# Design review: a minibinder against the ribonuclease P protein component

The target was the ribonuclease P protein component from Nitrosomonadales.

Target sequence: MTGYGFPGRYKLKKTDEFSSVFSFRRRIFGNRLAMYYKPNSLGHPRLGIVVSKKTVRRAVARNYMRRVLREWFRLNREKLGGLDVVVRAQKAFVRAEFHQVQEELLQFLNRLQQEFARAQEKQALEKTDGARADLAD

Starting binder sequence: EITIFSFLGNDDERILKFLEVAKYFEENLDEDDDNYEEEFESVTLKKVGMTEKEYDKLEDFYADKGMELHAISYEDLLEQYEKSQ

All structures and effects on binding described here were computed, and none was measured in an experiment.

## 1. E41->G/E68->Q

The double mutant E41->G/E68->Q was predicted to bind far worse than the starting design, which remained the reference. Binder E41, in helix 3, had formed a salt bridge with target K53. Binder loop residue E68 had rested against target V50 and V51, hydrogen-bonded to the V51 backbone and paired with R66. The mutant could not be placed reliably on the target. Removing acids from a basic surface was a plausible cause, but the two mutations' effects could not be separated.

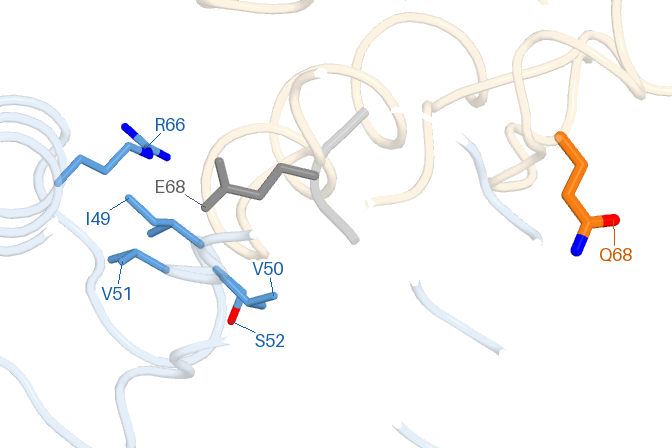
E68->Q overlaid on the reference pose near target I49, V50, V51, S52 and R66, with the old side chain gray, the new one orange and target residues blue. Each close-up shows one of several predicted models, with close polar atoms joined by dashes; the text counts only contacts that most of the models share.

## 2. Y62->I

Predicted binding improved with Y62->I, and this mutant became the reference. The tyrosine in binder helix 4 had leaned on target T15, whereas isoleucine made no consistent contact with the target. Elsewhere, binder D76 now lay near the like-charged target D16. Neither change explained the gain.

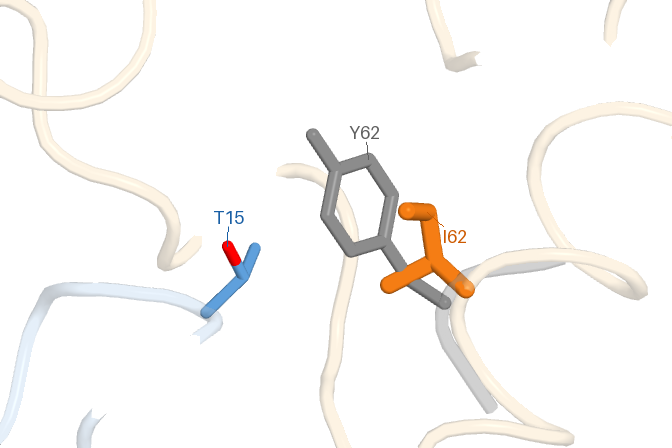
Y62->I, shown with target T15.

## 3. E59->W

E59->W was predicted to be strongly deleterious and was dropped. The glutamate in binder helix 4 had both packed against target K53 and formed a salt bridge with it. With tryptophan, no dependable binding arrangement emerged. A bulky neutral ring cannot complement the lysine's charge, and it may also have crowded the site.

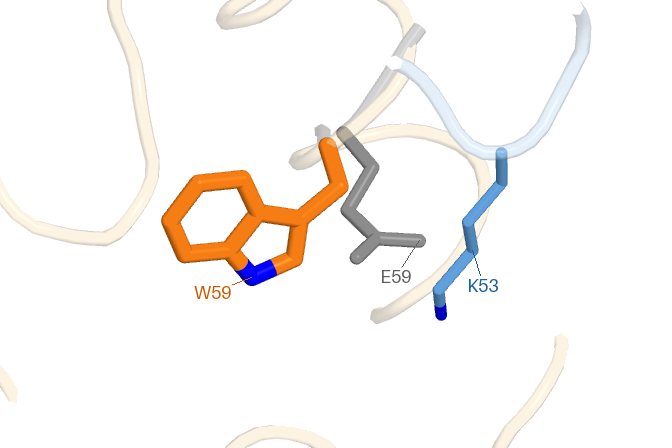
E59->W superimposed on the reference pose beside target K53.

## 4. D76->S/Q80->E

The D76->S/Q80->E mutant outperformed the reference in silico and replaced it. In binder helix 5, S76 preserved the aspartate's packing against target K14 and its hydrogen bonding to T15, backbone included, while removing the negative charge near target D16. Binder Q80 had hydrogen-bonded to target T15, which E80 only grazed. At target K53, binder D56 gained a salt bridge and binder E59 lost its packing. Relief of charge repulsion was a reasonable explanation, although neither mutation was tested alone.

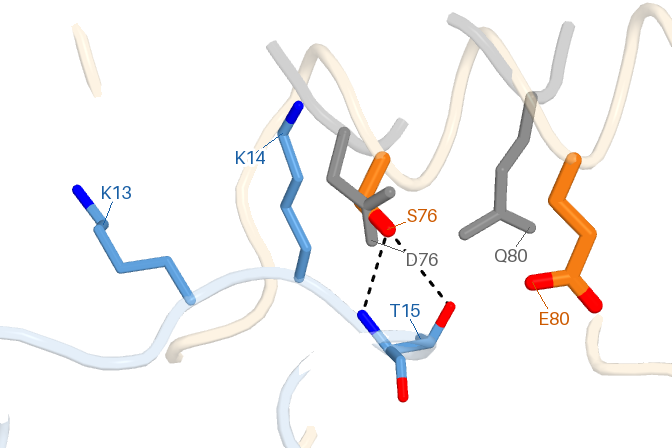
D76->S/Q80->E, shown with target K13, K14 and T15.

## 5. E68->D

Predicted affinity decreased with E68->D, so the reference kept its glutamate. The shorter acid in this binder loop still bonded to the target V51 backbone and paired with R66, but no longer lay against target V50. This suggested that glutamate's extra methylene mattered alongside its charge.

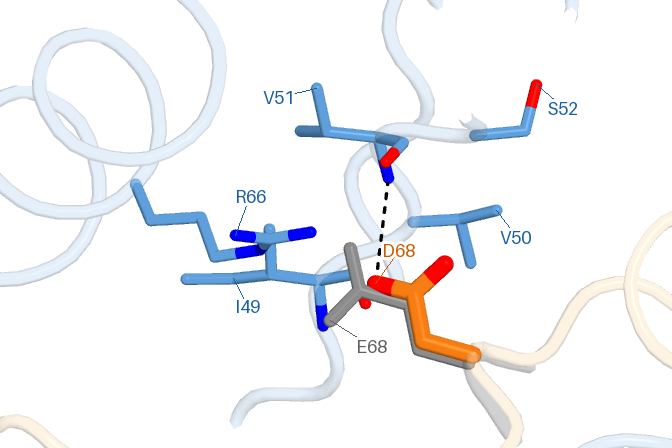
E68->D, shown with target I49, V50, V51, S52 and R66.

## 6. S76->V

S76->V sharply reduced predicted binding and was not retained. Serine in binder helix 5 had contacted target K14 and hydrogen-bonded to T15, while the valine mutant yielded no trustworthy model of the complex. Valine is branched and lacks a hydroxyl, which probably made it a poor partner so close to the target backbone.

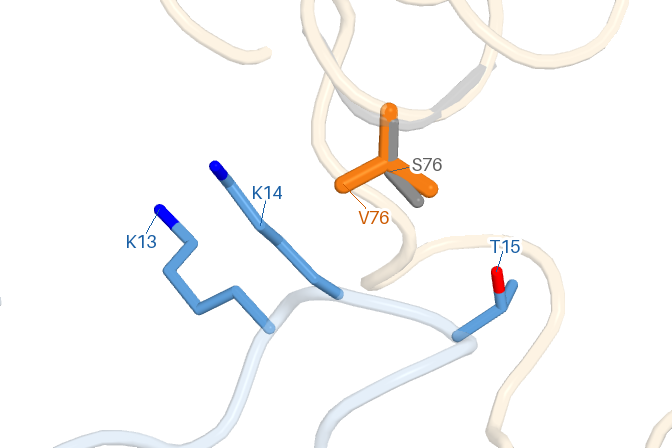
S76->V overlaid on the reference pose near target K13, K14 and T15.

## 7. A63->N

A63->N was predicted to be beneficial and was carried into the reference. Alanine in binder helix 4 had only brushed target S52 and R88. Asparagine packed against target V50 and S52 and made a hydrogen bond with R88 involving the backbone, and binder E68 gained packing against target R66. The larger polar side chain appeared to fill space that alanine had left unused.

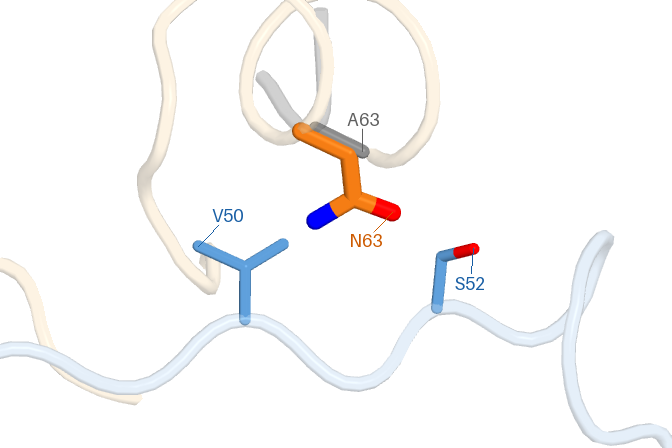
A63->N, shown with target V50 and S52.

## 8. I2->K

With I2->K, predicted affinity increased, and the mutant took over as the reference. Neither residue at this position in the binder's N-terminal loop maintained contact with the target. Binder E31 gained packing against target K11, but the contacts did not show how the mutation helped, and any effect was presumably indirect.

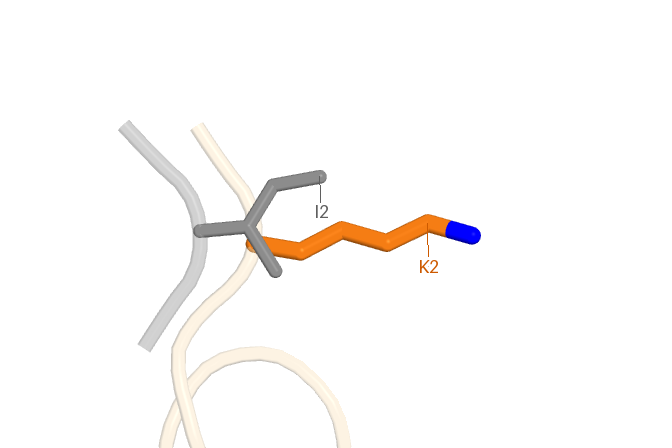
I2->K, with no target residue near enough to be drawn.

## 9. S76->Q

The S76->Q mutant underperformed the reference in silico by a wide margin and was set aside. Glutamine kept serine's contacts with target K14 and T15 and added packing against T15. Elsewhere, binder D60 gained a salt bridge with target K54, and binder K65 and M67 gained contact with target T15 and K13, respectively. However, binder D56 lost its bridge to target K53, and binder E31 and N63 stopped packing against target K11 and S52. Accommodating the longer side chain may have shifted the binder unfavorably across the interface.

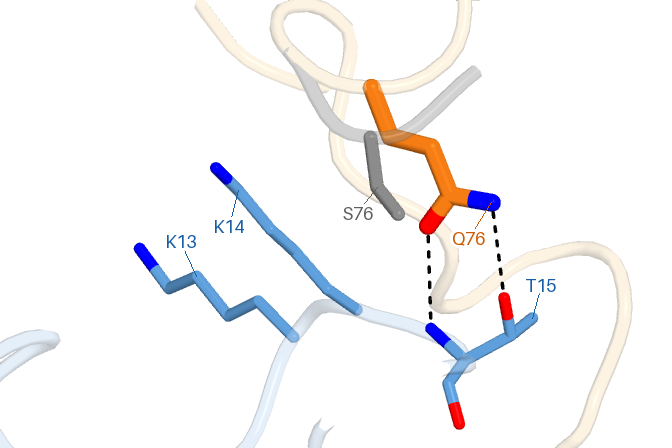
S76->Q, shown with target K13, K14 and T15.

## 10. E68->V

Predicted binding fell steeply with E68->V, and the reference stood. Binder E68 had packed against target I49 and V50, hydrogen-bonded to the V51 backbone and paired with R66. Valine retained only the V50 contact. Binder N63 gained packing on target V50, but binder E31 and E59 lost theirs on target K11 and K53, and binder E75 lost its bridge to target K14. Hydrophobic contact apparently could not substitute for the carboxylate.

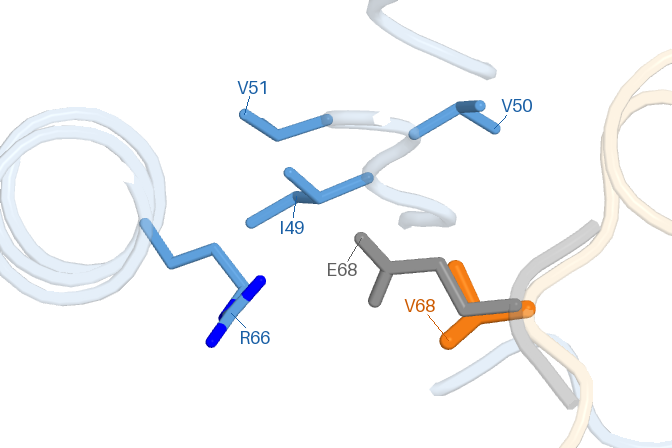
E68->V, shown with target I49, V50, V51 and R66.

## 11. E38->D

The E38->D mutant was predicted to bind worse and was not adopted. Glutamate in binder helix 3 had rested on target A59, whereas aspartate only skimmed A59 and R62. Because the charge was conserved, the shorter reach was the likely cause.

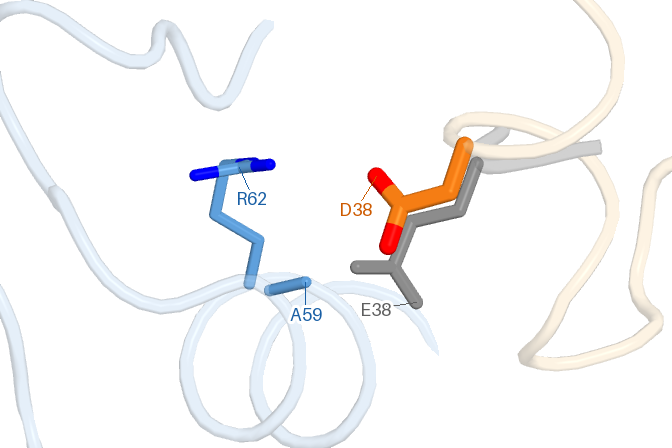
E38->D, shown with target A59 and R62.

## 12. E68->D

Repeated on the reference that now carried A63->N and I2->K, E68->D greatly decreased predicted affinity and was again discarded. Aspartate kept the interactions with target V50, V51 and R66 but lost the packing against I49, while binder M67 gained contact with target K14. In both backgrounds, shortening this side chain cost packing on the target strand, supporting the inference that length mattered.

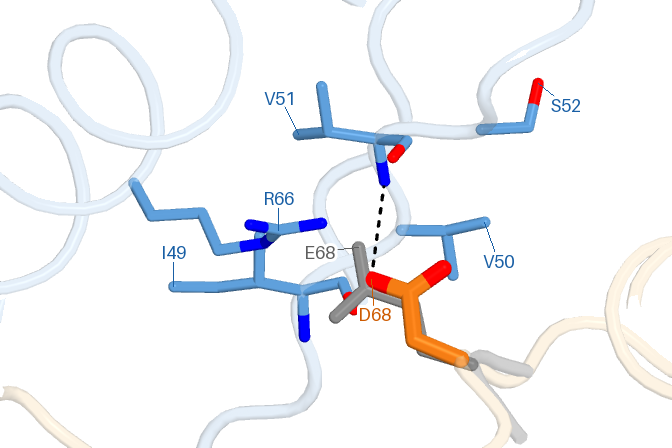
E68->D, shown with target I49, V50, V51, S52 and R66.

## 13. E41->N/E68->K

Together, E41->N/E68->K were predicted to be highly deleterious, leaving the reference in place. The mutations removed the binder acids that had paired with target K53 and R66, and no reliable bound structure was obtained. A lysine facing R66 would be expected to repel it, though the pair did not reveal how much each mutation contributed.

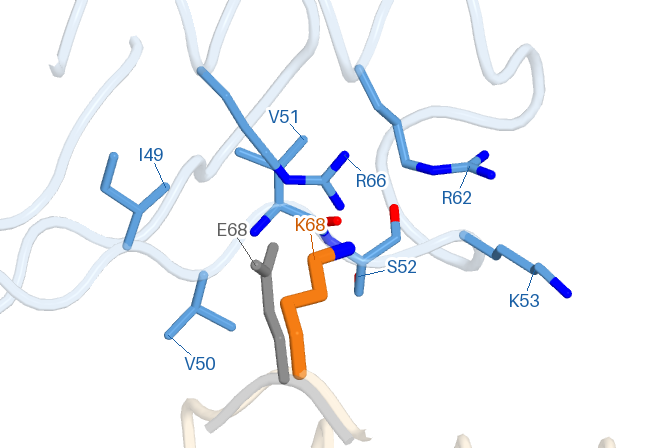
E68->K superimposed on the reference pose near target I49, V50, V51, S52, K53, R62 and R66.

## 14. I72->V

I72->V caused a large drop in predicted affinity and was rejected. Both side chains packed against target T15 from a binder loop. Binder D60 gained a salt bridge with target K54 and binder M67 gained packing on target K13, while binder E31 lost packing on target K11. The missing methyl group may have loosened the fit, but the contacts did not account for the size of the loss.

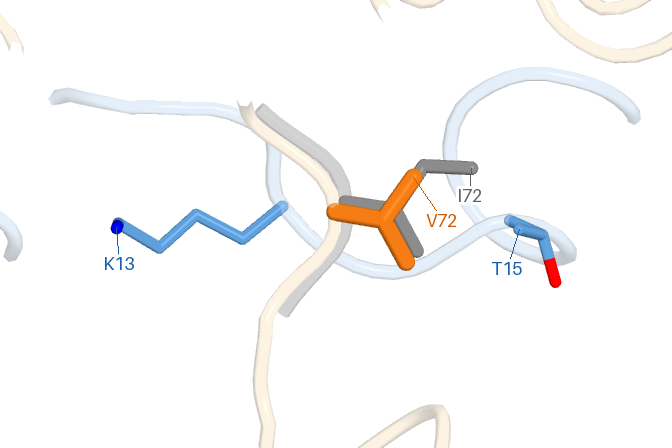
I72->V, shown with target K13 and T15.

## 15. E59->L/E80->D

The E59->L/E80->D mutant was predicted to bind far worse, and neither mutation was kept. Binder E59 had packed and paired with target K53, whereas binder E80 had scarcely reached target T15. The mutant's position on the target was uncertain. Loss of the acid at position 59 was the likelier cause, given the similar result with tryptophan, but a contribution from E80->D could not be excluded.

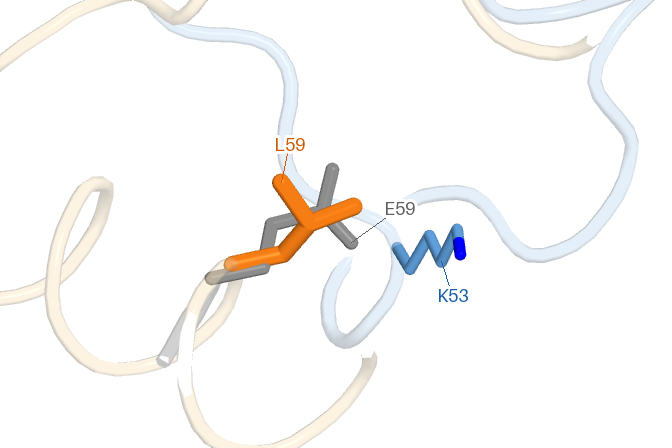
E59->L overlaid on the reference pose beside target K53.

## 16. D34->L

Predicted binding was greatly reduced by D34->L, which was not carried forward. From its binder loop, aspartate had packed against target N63 and formed a salt bridge with R67. Leucine retained only the backbone hydrogen bond to target N63. Binder E31 also lost its bridge to target K13, binder D32 its backbone hydrogen bond to target R70, and binder S76 a hydrogen bond to target T15, although binder N63 gained packing on target V50. The aspartate probably helped to anchor this acidic loop against the basic target helix.

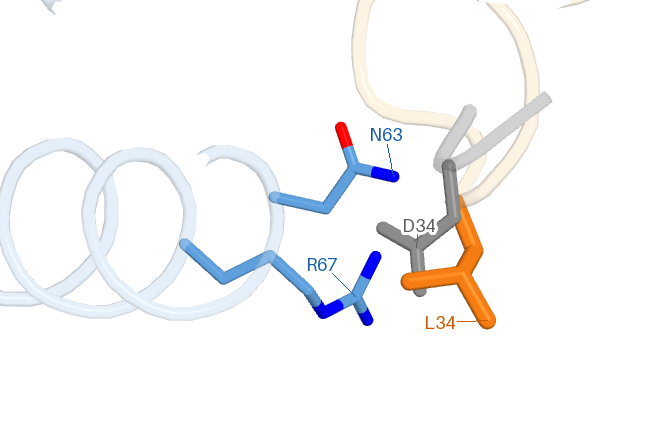
D34->L, shown with target N63 and R67.

## Final design and target preferences

The best design was mutant 8, which carried I2->K/Y62->I/A63->N/D76->S/Q80->E and was predicted to bind far better than the start, with a confidently modelled interface.

Final binder sequence: EKTIFSFLGNDDERILKFLEVAKYFEENLDEDDDNYEEEFESVTLKKVGMTEKEYDKLEDFINDKGMELHAISYESLLEEYEKSQ

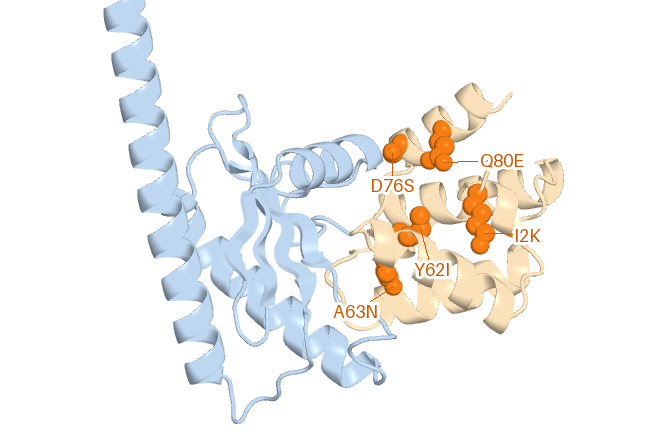
The final complex, with the target pale blue, the binder pale orange and the side chains that differ from the start as orange spheres.

The predictions favored an acidic binder face matched to the target's lysines and arginines. Binder E31, D32, D34 and E37 engaged target K11, K13, R62, R66, R67 and R70. Binder E41, D56 and E59 converged on target K53, and binder E75 and E79 on target K14. The best-supported preference was glutamate at binder position 68, which combined strand packing, a hydrogen bond to the target backbone and a salt bridge with target R66.

Fit mattered as well as charge. On the binder, the predictions preferred glutamate to aspartate at 38, asparagine to alanine at 63, isoleucine to valine at 72, and a short polar residue at 76. Binder K2 and I62 were also favored, without a clear structural reason. The predictions argued against hydrophobic replacements for the acids at 34, 59 and 68, against valine or glutamine at 76, and against treating a shorter but similar side chain as a harmless substitute.